# Reshaping a minibinder for a YaiI/YqxD family protein

The target is a YaiI/YqxD family protein from Pseudoramibacter alactolyticus.

Target sequence: MKIILDVDTTPRAARNICDTIAQQFGLSLVSVSDIDRDAGDPRERTDRILAALTRNDIVVTDDYTLADRIYEHAMAAVSPKGFVFTAANMDELLYERYLKNKKAAEAPTPAPSKRGLARRARAEERAFTSLMLDLISPVSKEL

Starting binder sequence: MRRRRRRRLIKELELYLELLFQLVKQFRALIERLERLEADSGSSDEERTRLRQEAERTYMIMEIVAERIFRLLRKLRR

This is the structural model for those sequences.
Amino acid sequence: MKIILDVDTTPRAARNICDTIAQQFGLSLVSVSDIDRDAGDPRERTDRILAALTRNDIVVTDDYTLADRIYEHAMAAVSPKGFVFTAANMDELLYERYLKNKKAAEAPTPAPSKRGLARRARAEERAFTSLMLDLISPVSKEL
Amino acid sequence: MRRRRRRRLIKELELYLELLFQLVKQFRALIERLERLEADSGSSDEERTRLRQEAERTYMIMEIVAERIFRLLRKLRR
Repeated sequence: MKIILDVDTTPRAARNICDTIAQQFGLSLVSVSDIDRDAGDPRERTDRILAALTRNDIVVTDDYTLADRIYEHAMAAVSPKGFVFTAANMDELLYERYLKNKKAAEAPTPAPSKRGLARRARAEERAFTSLMLDLISPVSKEL
Repeated sequence: MRRRRRRRLIKELELYLELLFQLVKQFRALIERLERLEADSGSSDEERTRLRQEAERTYMIMEIVAERIFRLLRKLRR
């Protein structure tokens, strides 16, 4: 089992959580980035992930298009916002992301309050941590 | 509870206890660094903020791990 991490879409807090979990459970952590691409590998990060991925691996990404291409080939594809990409939610997630991007391009809205953003970030970090521990722990899944 | 399942629960408990112990050590080290930086009027506000956030995150993970240890202990008492 390894954790494949899409660095381009995963916040530092979630990357730090993955590093801690991988270290304590003796898992390999593989980082993939289009921004910081290996000079000898021209492949985009999606194709690099597909080439490295096994059915026992966890992929962490907040790129919904990437997740749509890979989730069926992994043990789980997980958002740093604390949810799993599944056949049941993938189409809705892609549509919601499209609408959000279209609305932002037409009429940018002011950012939410700092307090609201911090509260949401802490909730997402807690959900993500719990989800990762559930996926890694085979005994917890049996119960 | 069958003996094989009990052994797996004990092994998982040992892993979570070790994880909790390492998190406690990390948390103590972060708090000690924060205390030194706050006593040093020359330290950067950015560094203090980063360490506070890291300590808060470490504590959150400790809470989640402790809750799972507690649930494992209850399952083992059957």

All structures and binding changes described here are computational predictions, not experimental observations.

## I61V/R68I

Problem: What does I61V/R68I, a pair of replacements in the binder's second helix, do to the starting design?

Solution: It brings a predicted loss. Originally, binder Ile61 rests against target Thr129, while binder Arg68 hydrogen-bonds to the backbone of target Ser130, lies against Leu133 and forms a salt bridge with Asp134. The variant cannot be placed reliably on the target, so its contacts are unknown, and neither replacement can be blamed alone. The starting sequence remains the working design.

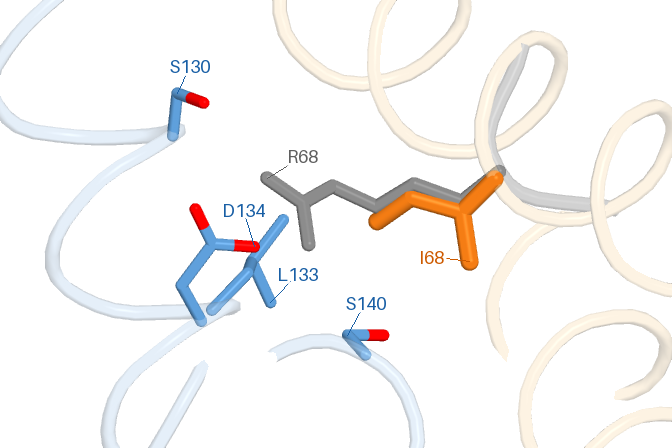
R68I is shown near target Ser130, Leu133, Asp134 and Ser140, with the old side chain gray, the new one orange and target residues blue. In every panel, a dashed line is a polar contact in that particular model; the discussion ignores those that don't recur across predictions.

## R57S

Problem: How does the binder fare when R57S puts a small, neutral side chain in the second helix?

Solution: The predicted gain is large. Binder Arg57 lies against target Ala13 and Ile17, whereas serine only grazes those residues and Asn16. Meanwhile, binder Ile61 acquires a contact with target Ile17. A long, charged side chain may suit this nonpolar patch poorly, and shortening it plausibly lets the helix settle closer. R57S enters the working design.

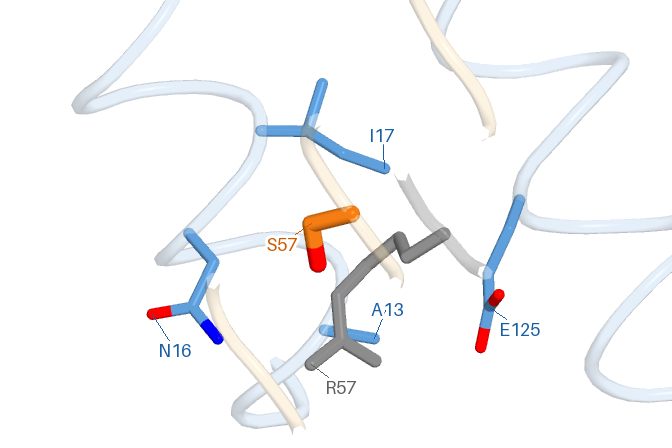
R57S is shown with target Ala13, Asn16, Ile17 and Glu125.

## L9F/R68Q

Problem: L9F/R68Q changes one residue in each binder helix. What follows?

Solution: A predicted loss follows, and the pair is dropped. Binder position 9 makes no lasting target contact as either leucine or phenylalanine. Binder Gln68, shorter than arginine and uncharged, keeps none of the links to target Ser130, Leu133 and Asp134. That makes R68Q the likelier cause, although this variant does not separate the two.

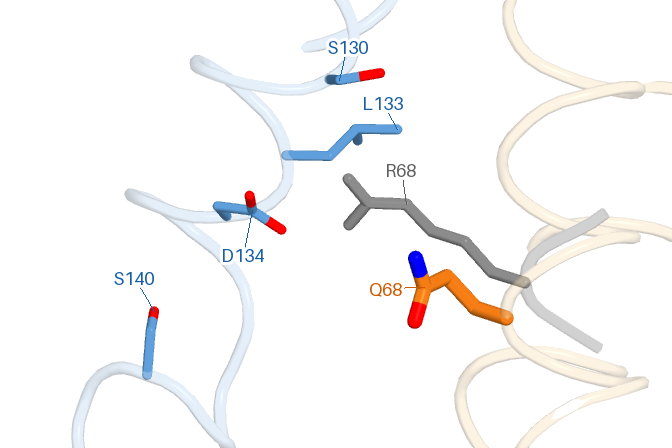
R68Q appears beside target Ser130, Leu133, Asp134 and Ser140.

## E67Y/R68Y

Problem: What comes of E67Y/R68Y, which places adjacent tyrosines in the second helix?

Solution: This variant suffers a large predicted loss and is discarded. In the working design, binder Glu67 pairs with target Arg126, and binder Arg68 with target Asp134. Neutral tyrosines can reproduce neither salt bridge, and their rings may be hard to accommodate. This is an inference from the old contacts, because the variant has no dependable modelled arrangement on the target.

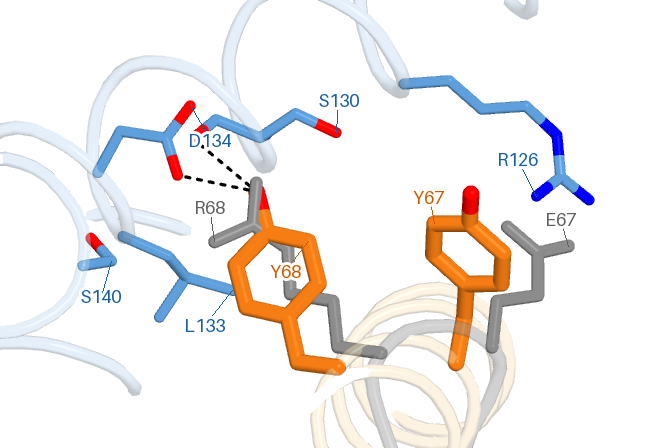
E67Y/R68Y is drawn with target Arg126, Ser130, Leu133, Asp134 and Ser140.

## R68L

Problem: Made alone, how does the hydrophobic replacement R68L compare with the working design?

Solution: It registers a predicted loss. Binder Leu68 only brushes target Leu133 and cannot supply arginine's hydrogen bond to Ser130 or salt bridge to Asp134. New packing appears between binder Leu23 and target Gln24, and between binder Ile64 and target Leu133, but apparently does not compensate. This isolates the value of Arg68, which stays.

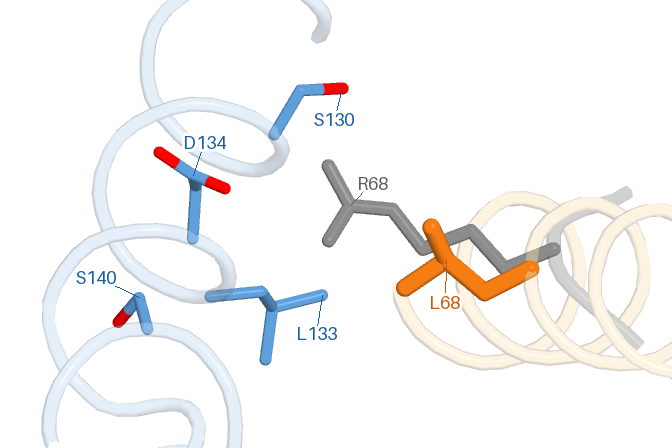
R68L is shown facing target Ser130, Leu133, Asp134 and Ser140.

## R2S/T58V

Problem: What is the effect of R2S/T58V, which alters the binder's N-terminal loop and second helix?

Solution: The effect is a predicted gain. Binder position 2 has no stable target contact before or after, and position 58 only skims target Thr20 as either threonine or valine. The new contacts lie elsewhere: binder Gln53 meets target Arg12, and binder Ser57 hydrogen-bonds to the backbone of target Ala13. Trading a hydroxyl for a methyl at position 58 might adjust how the helix sits, but the credit cannot be divided. Both replacements are carried forward.

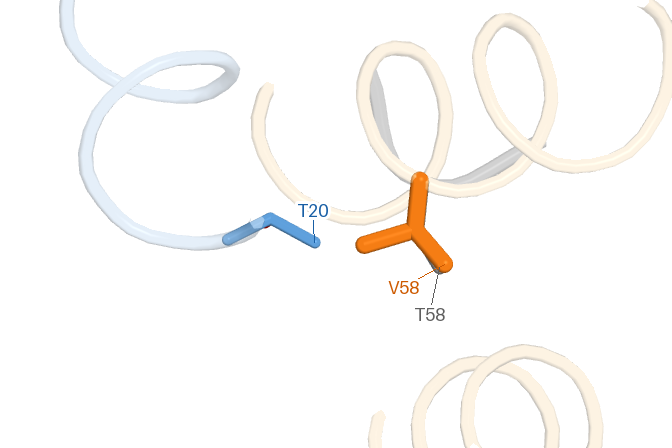
T58V is shown next to target Thr20.

## Q26Y

Problem: Does Q26Y, an aromatic replacement in the first helix, help or hurt?

Solution: The result is a predicted loss, so glutamine is retained. Binder Gln26 hydrogen-bonds to target Gln24, while tyrosine leans on target Gln23 instead. The bond from binder Ser57 to target Ala13 also disappears. Although binder Arg8 gains packing with target Leu143, and binder Met60 with target Glu125, the hydrogen bonds seem to be worth more.

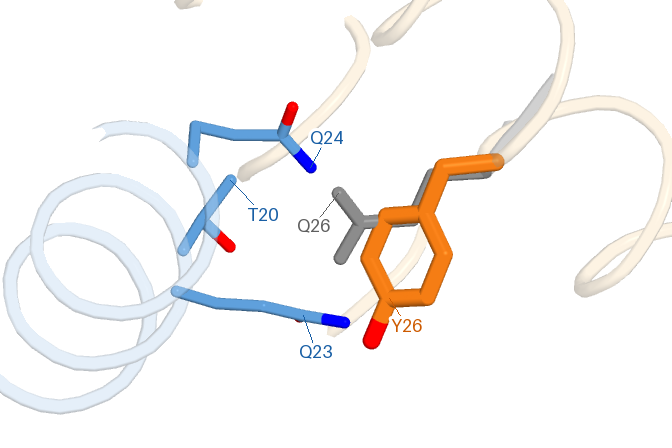
Q26Y appears with target Thr20, Gln23 and Gln24.

## Y16T

Problem: What happens when Y16T removes an aromatic ring from the first helix?

Solution: There is a predicted loss. Binder Tyr16 has only a glancing contact with target Ser137, and threonine holds no steady contact, while binder Ile64 picks up one with target Ser130. These small shifts do not readily explain the outcome. Threonine's lower helix propensity may contribute. The working design keeps Tyr16.

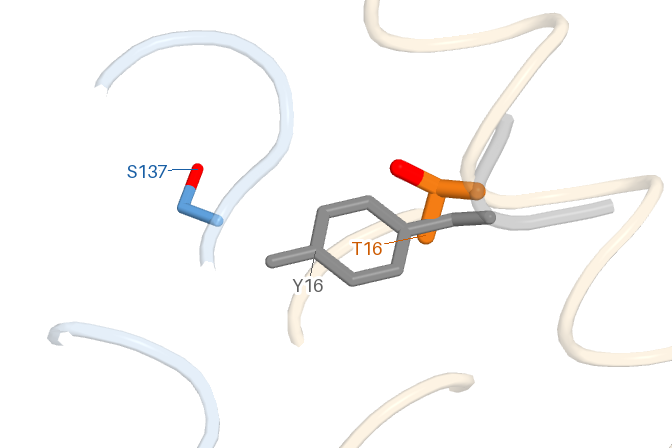
Y16T is drawn beside target Ser137.

## Q22G

Problem: Q22G removes a side chain from the first helix altogether. How does this variant fare?

Solution: It yields a predicted gain and becomes the working design. Binder Gln22 hardly reaches target Gln24, but Gly22 hydrogen-bonds to it through the binder's backbone. Binder Met60 also gains packing against target Ile17 and Glu125, while binder Gln53 and Ser57 lose their respective links to target Arg12 and Ala13. Glycine usually costs helix stability, but here it may make room for the target's amide to reach the main chain.

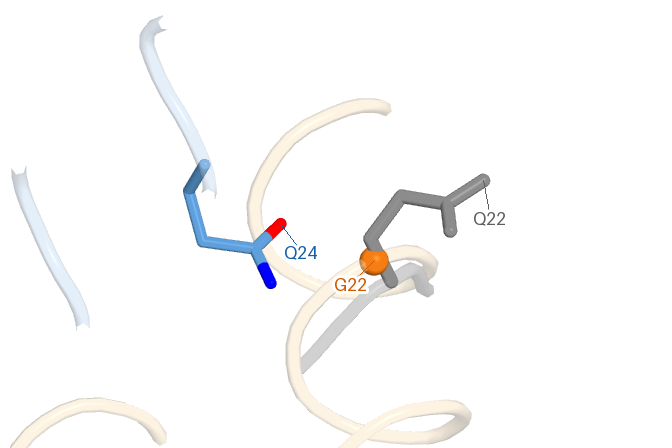
Q22G is shown with target Gln24.

## R5F

Problem: What does R5F do by exchanging a charge for a ring early in the first helix?

Solution: Predicted binding is essentially unchanged. Neither Arg5 in the working design nor Phe5 in the variant engages the target consistently, so there is apparently little to lose or gain. The replacement is not adopted.

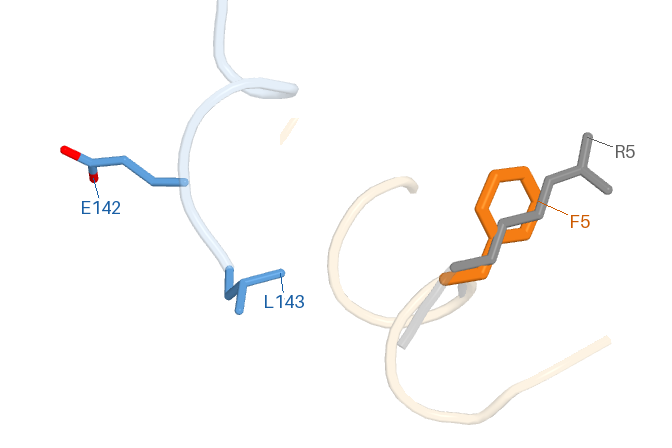
R5F is pictured with target Glu142 and Leu143.

## I64L

Problem: I64L swaps a second-helix residue for its isomer. Does it matter?

Solution: It does, giving a predicted loss. Binder Ile64 sits against both target Arg126 and Thr129, whereas leucine retains only Thr129. An added hydrogen bond from binder Arg68 to target Ser130 does not rescue the variant. Since the isomers are similarly hydrophobic, the position of the branch probably decides the fit. Ile64 stays.

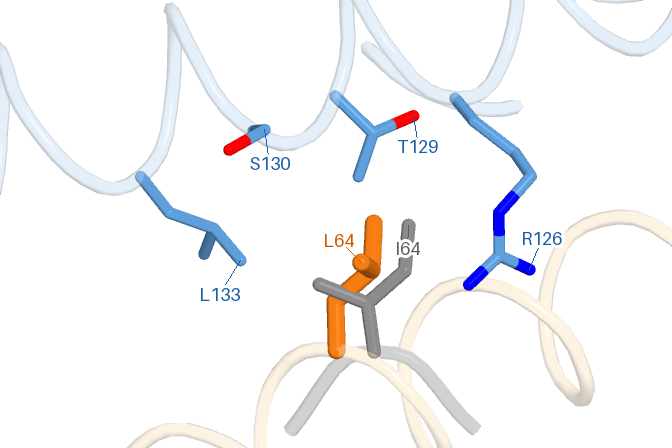
I64L is shown among target Arg126, Thr129, Ser130 and Leu133.

## R68S

Problem: How does the second helix respond to the small, polar replacement R68S?

Solution: A predicted loss rules this variant out. Binder Ser68 sustains none of arginine's contacts with target Ser130, Leu133 and Asp134, and binder Gln26 loses a hydrogen bond to target Thr20. Serine can form hydrogen bonds, but it lacks the reach and charge that this site appears to need.

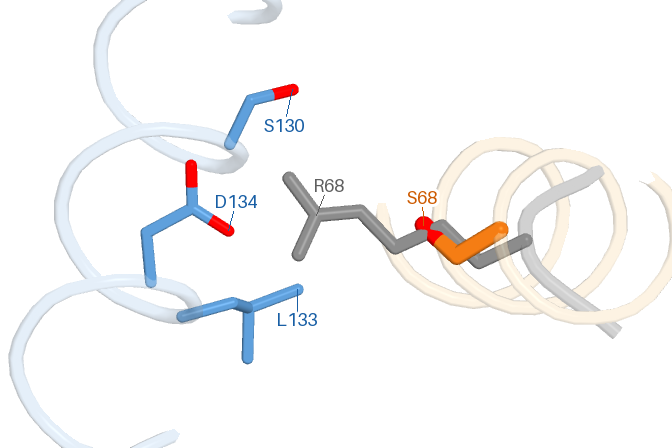
R68S appears alongside target Ser130, Leu133 and Asp134.

## L23H

Problem: What results from L23H, which puts an imidazole ring in the first helix?

Solution: The predicted loss is large, and leucine is kept. Binder Leu23 nestles against target Gln24, the residue that binder Gly22 and Gln26 also engage. With histidine, no trustworthy placement of the binder emerges, so new contacts cannot be described. A flat, polar ring may fit badly in a space suited to leucine's shape.

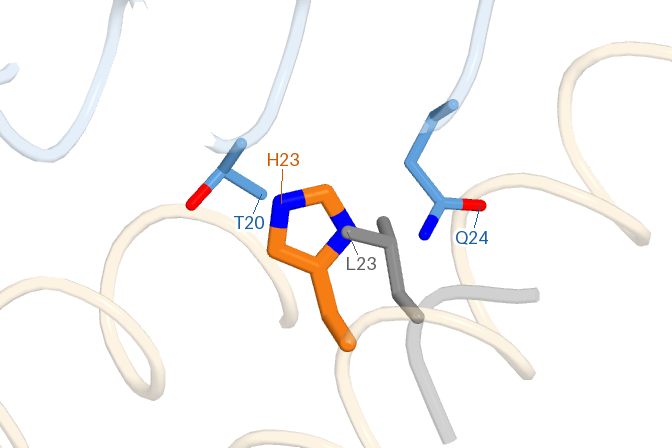
L23H is drawn with target Thr20 and Gln24.

## R68H

Problem: Where does R68H, in the second helix, leave the variant relative to the working design?

Solution: It falls behind, with a predicted loss. Binder His68 has no persistent target contact, giving up Ser130, Leu133 and Asp134, and the bond between binder Gln26 and target Thr20 vanishes too. Histidine is shorter than arginine and mostly uncharged at neutral pH, which supports the inference that length and positive charge matter here. Arg68 remains.

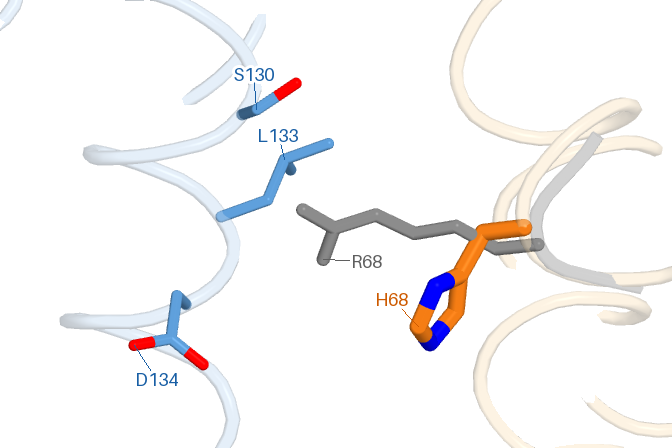
R68H is shown near target Ser130, Leu133 and Asp134.

## R5G/K11D

Problem: R5G/K11D makes the first helix less positive. What is the outcome?

Solution: Predicted binding stays about level. Binder position 5 has no regular target partner either way, and binder Asp11 gives up only the faint contact of Lys11 with target Val139. Binder Leu15 also loses its packing with target Pro138, and binder Gln26 its bond to target Thr20. The contacts do not explain why this costs so little. Neither replacement is carried forward.

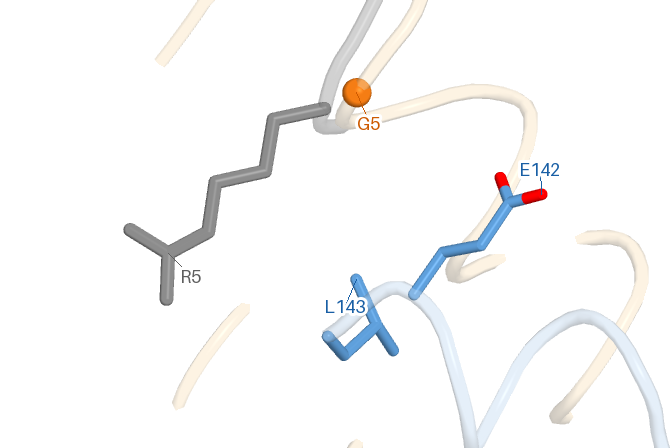
R5G appears with target Glu142 and Leu143.

## L23I

Problem: What does L23I do by moving a side-chain branch closer to the first helix's backbone?

Solution: It produces a predicted loss and is set aside. Binder Ile23 still rests on target Gln24, as leucine does. Elsewhere, binder Glu12 gains contact with target Ser140 and binder Glu54 with target Asn16, while binder Leu15 leaves target Pro138. The different branching may shift how the binder sits. Together with L23H, this suggests that leucine's shape matters beyond its nonpolar character.

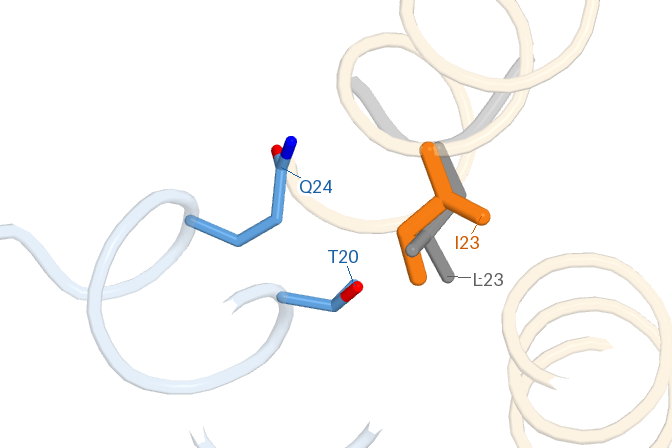
L23I is shown beside target Thr20 and Gln24.

## R2S/Q22G/R57S/T58V

The best design overall carries R2S/Q22G/R57S/T58V, with a large predicted gain over the start and a confidently modelled interface.

Final binder sequence: MSRRRRRRLIKELELYLELLFGLVKQFRALIERLERLEADSGSSDEERTRLRQEAESVYMIMEIVAERIFRLLRKLRR

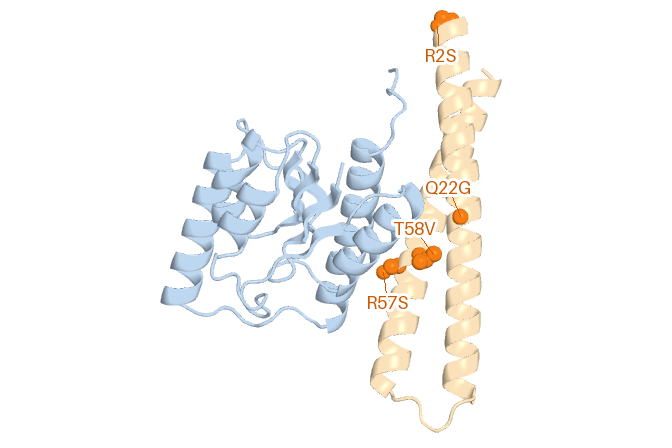
The whole final complex is shown with the target pale blue, the binder pale orange and the side chains that differ from the start as orange spheres.

On the binder's second helix, the predictions favor nonpolar packing bordered by complementary charges. Binder Met60, Ile61 and Ile64 together cover target Ile17, Thr20, Glu125, Arg126 and Thr129, with isoleucine preferred over leucine at 64. Binder Glu63 and Glu67 pair with target Arg126. The best-supported preference is for binder Arg68, whose long, positive side chain engages target Ser130, Leu133 and Asp134.

On the first helix, binder Leu19, Gly22, Leu23 and Gln26 gather around target Gln24, and the predictions favor an accessible backbone at 22, leucine at 23 and a hydrogen-bonding amide at 26. Binder Arg8, Glu12 and Leu15 meet the target's tail at Glu142, Val139 and Pro138, respectively.

Small side chains are favored selectively: serine at binder position 57 and glycine at 22 bring predicted gains, whereas shrinking Tyr16 or Arg68 brings predicted losses. Binder position 5 appears tolerant. The predictions argue against replacing Arg68, changing the branching at 23 or 64, or introducing histidine at 23 or tyrosine at 26.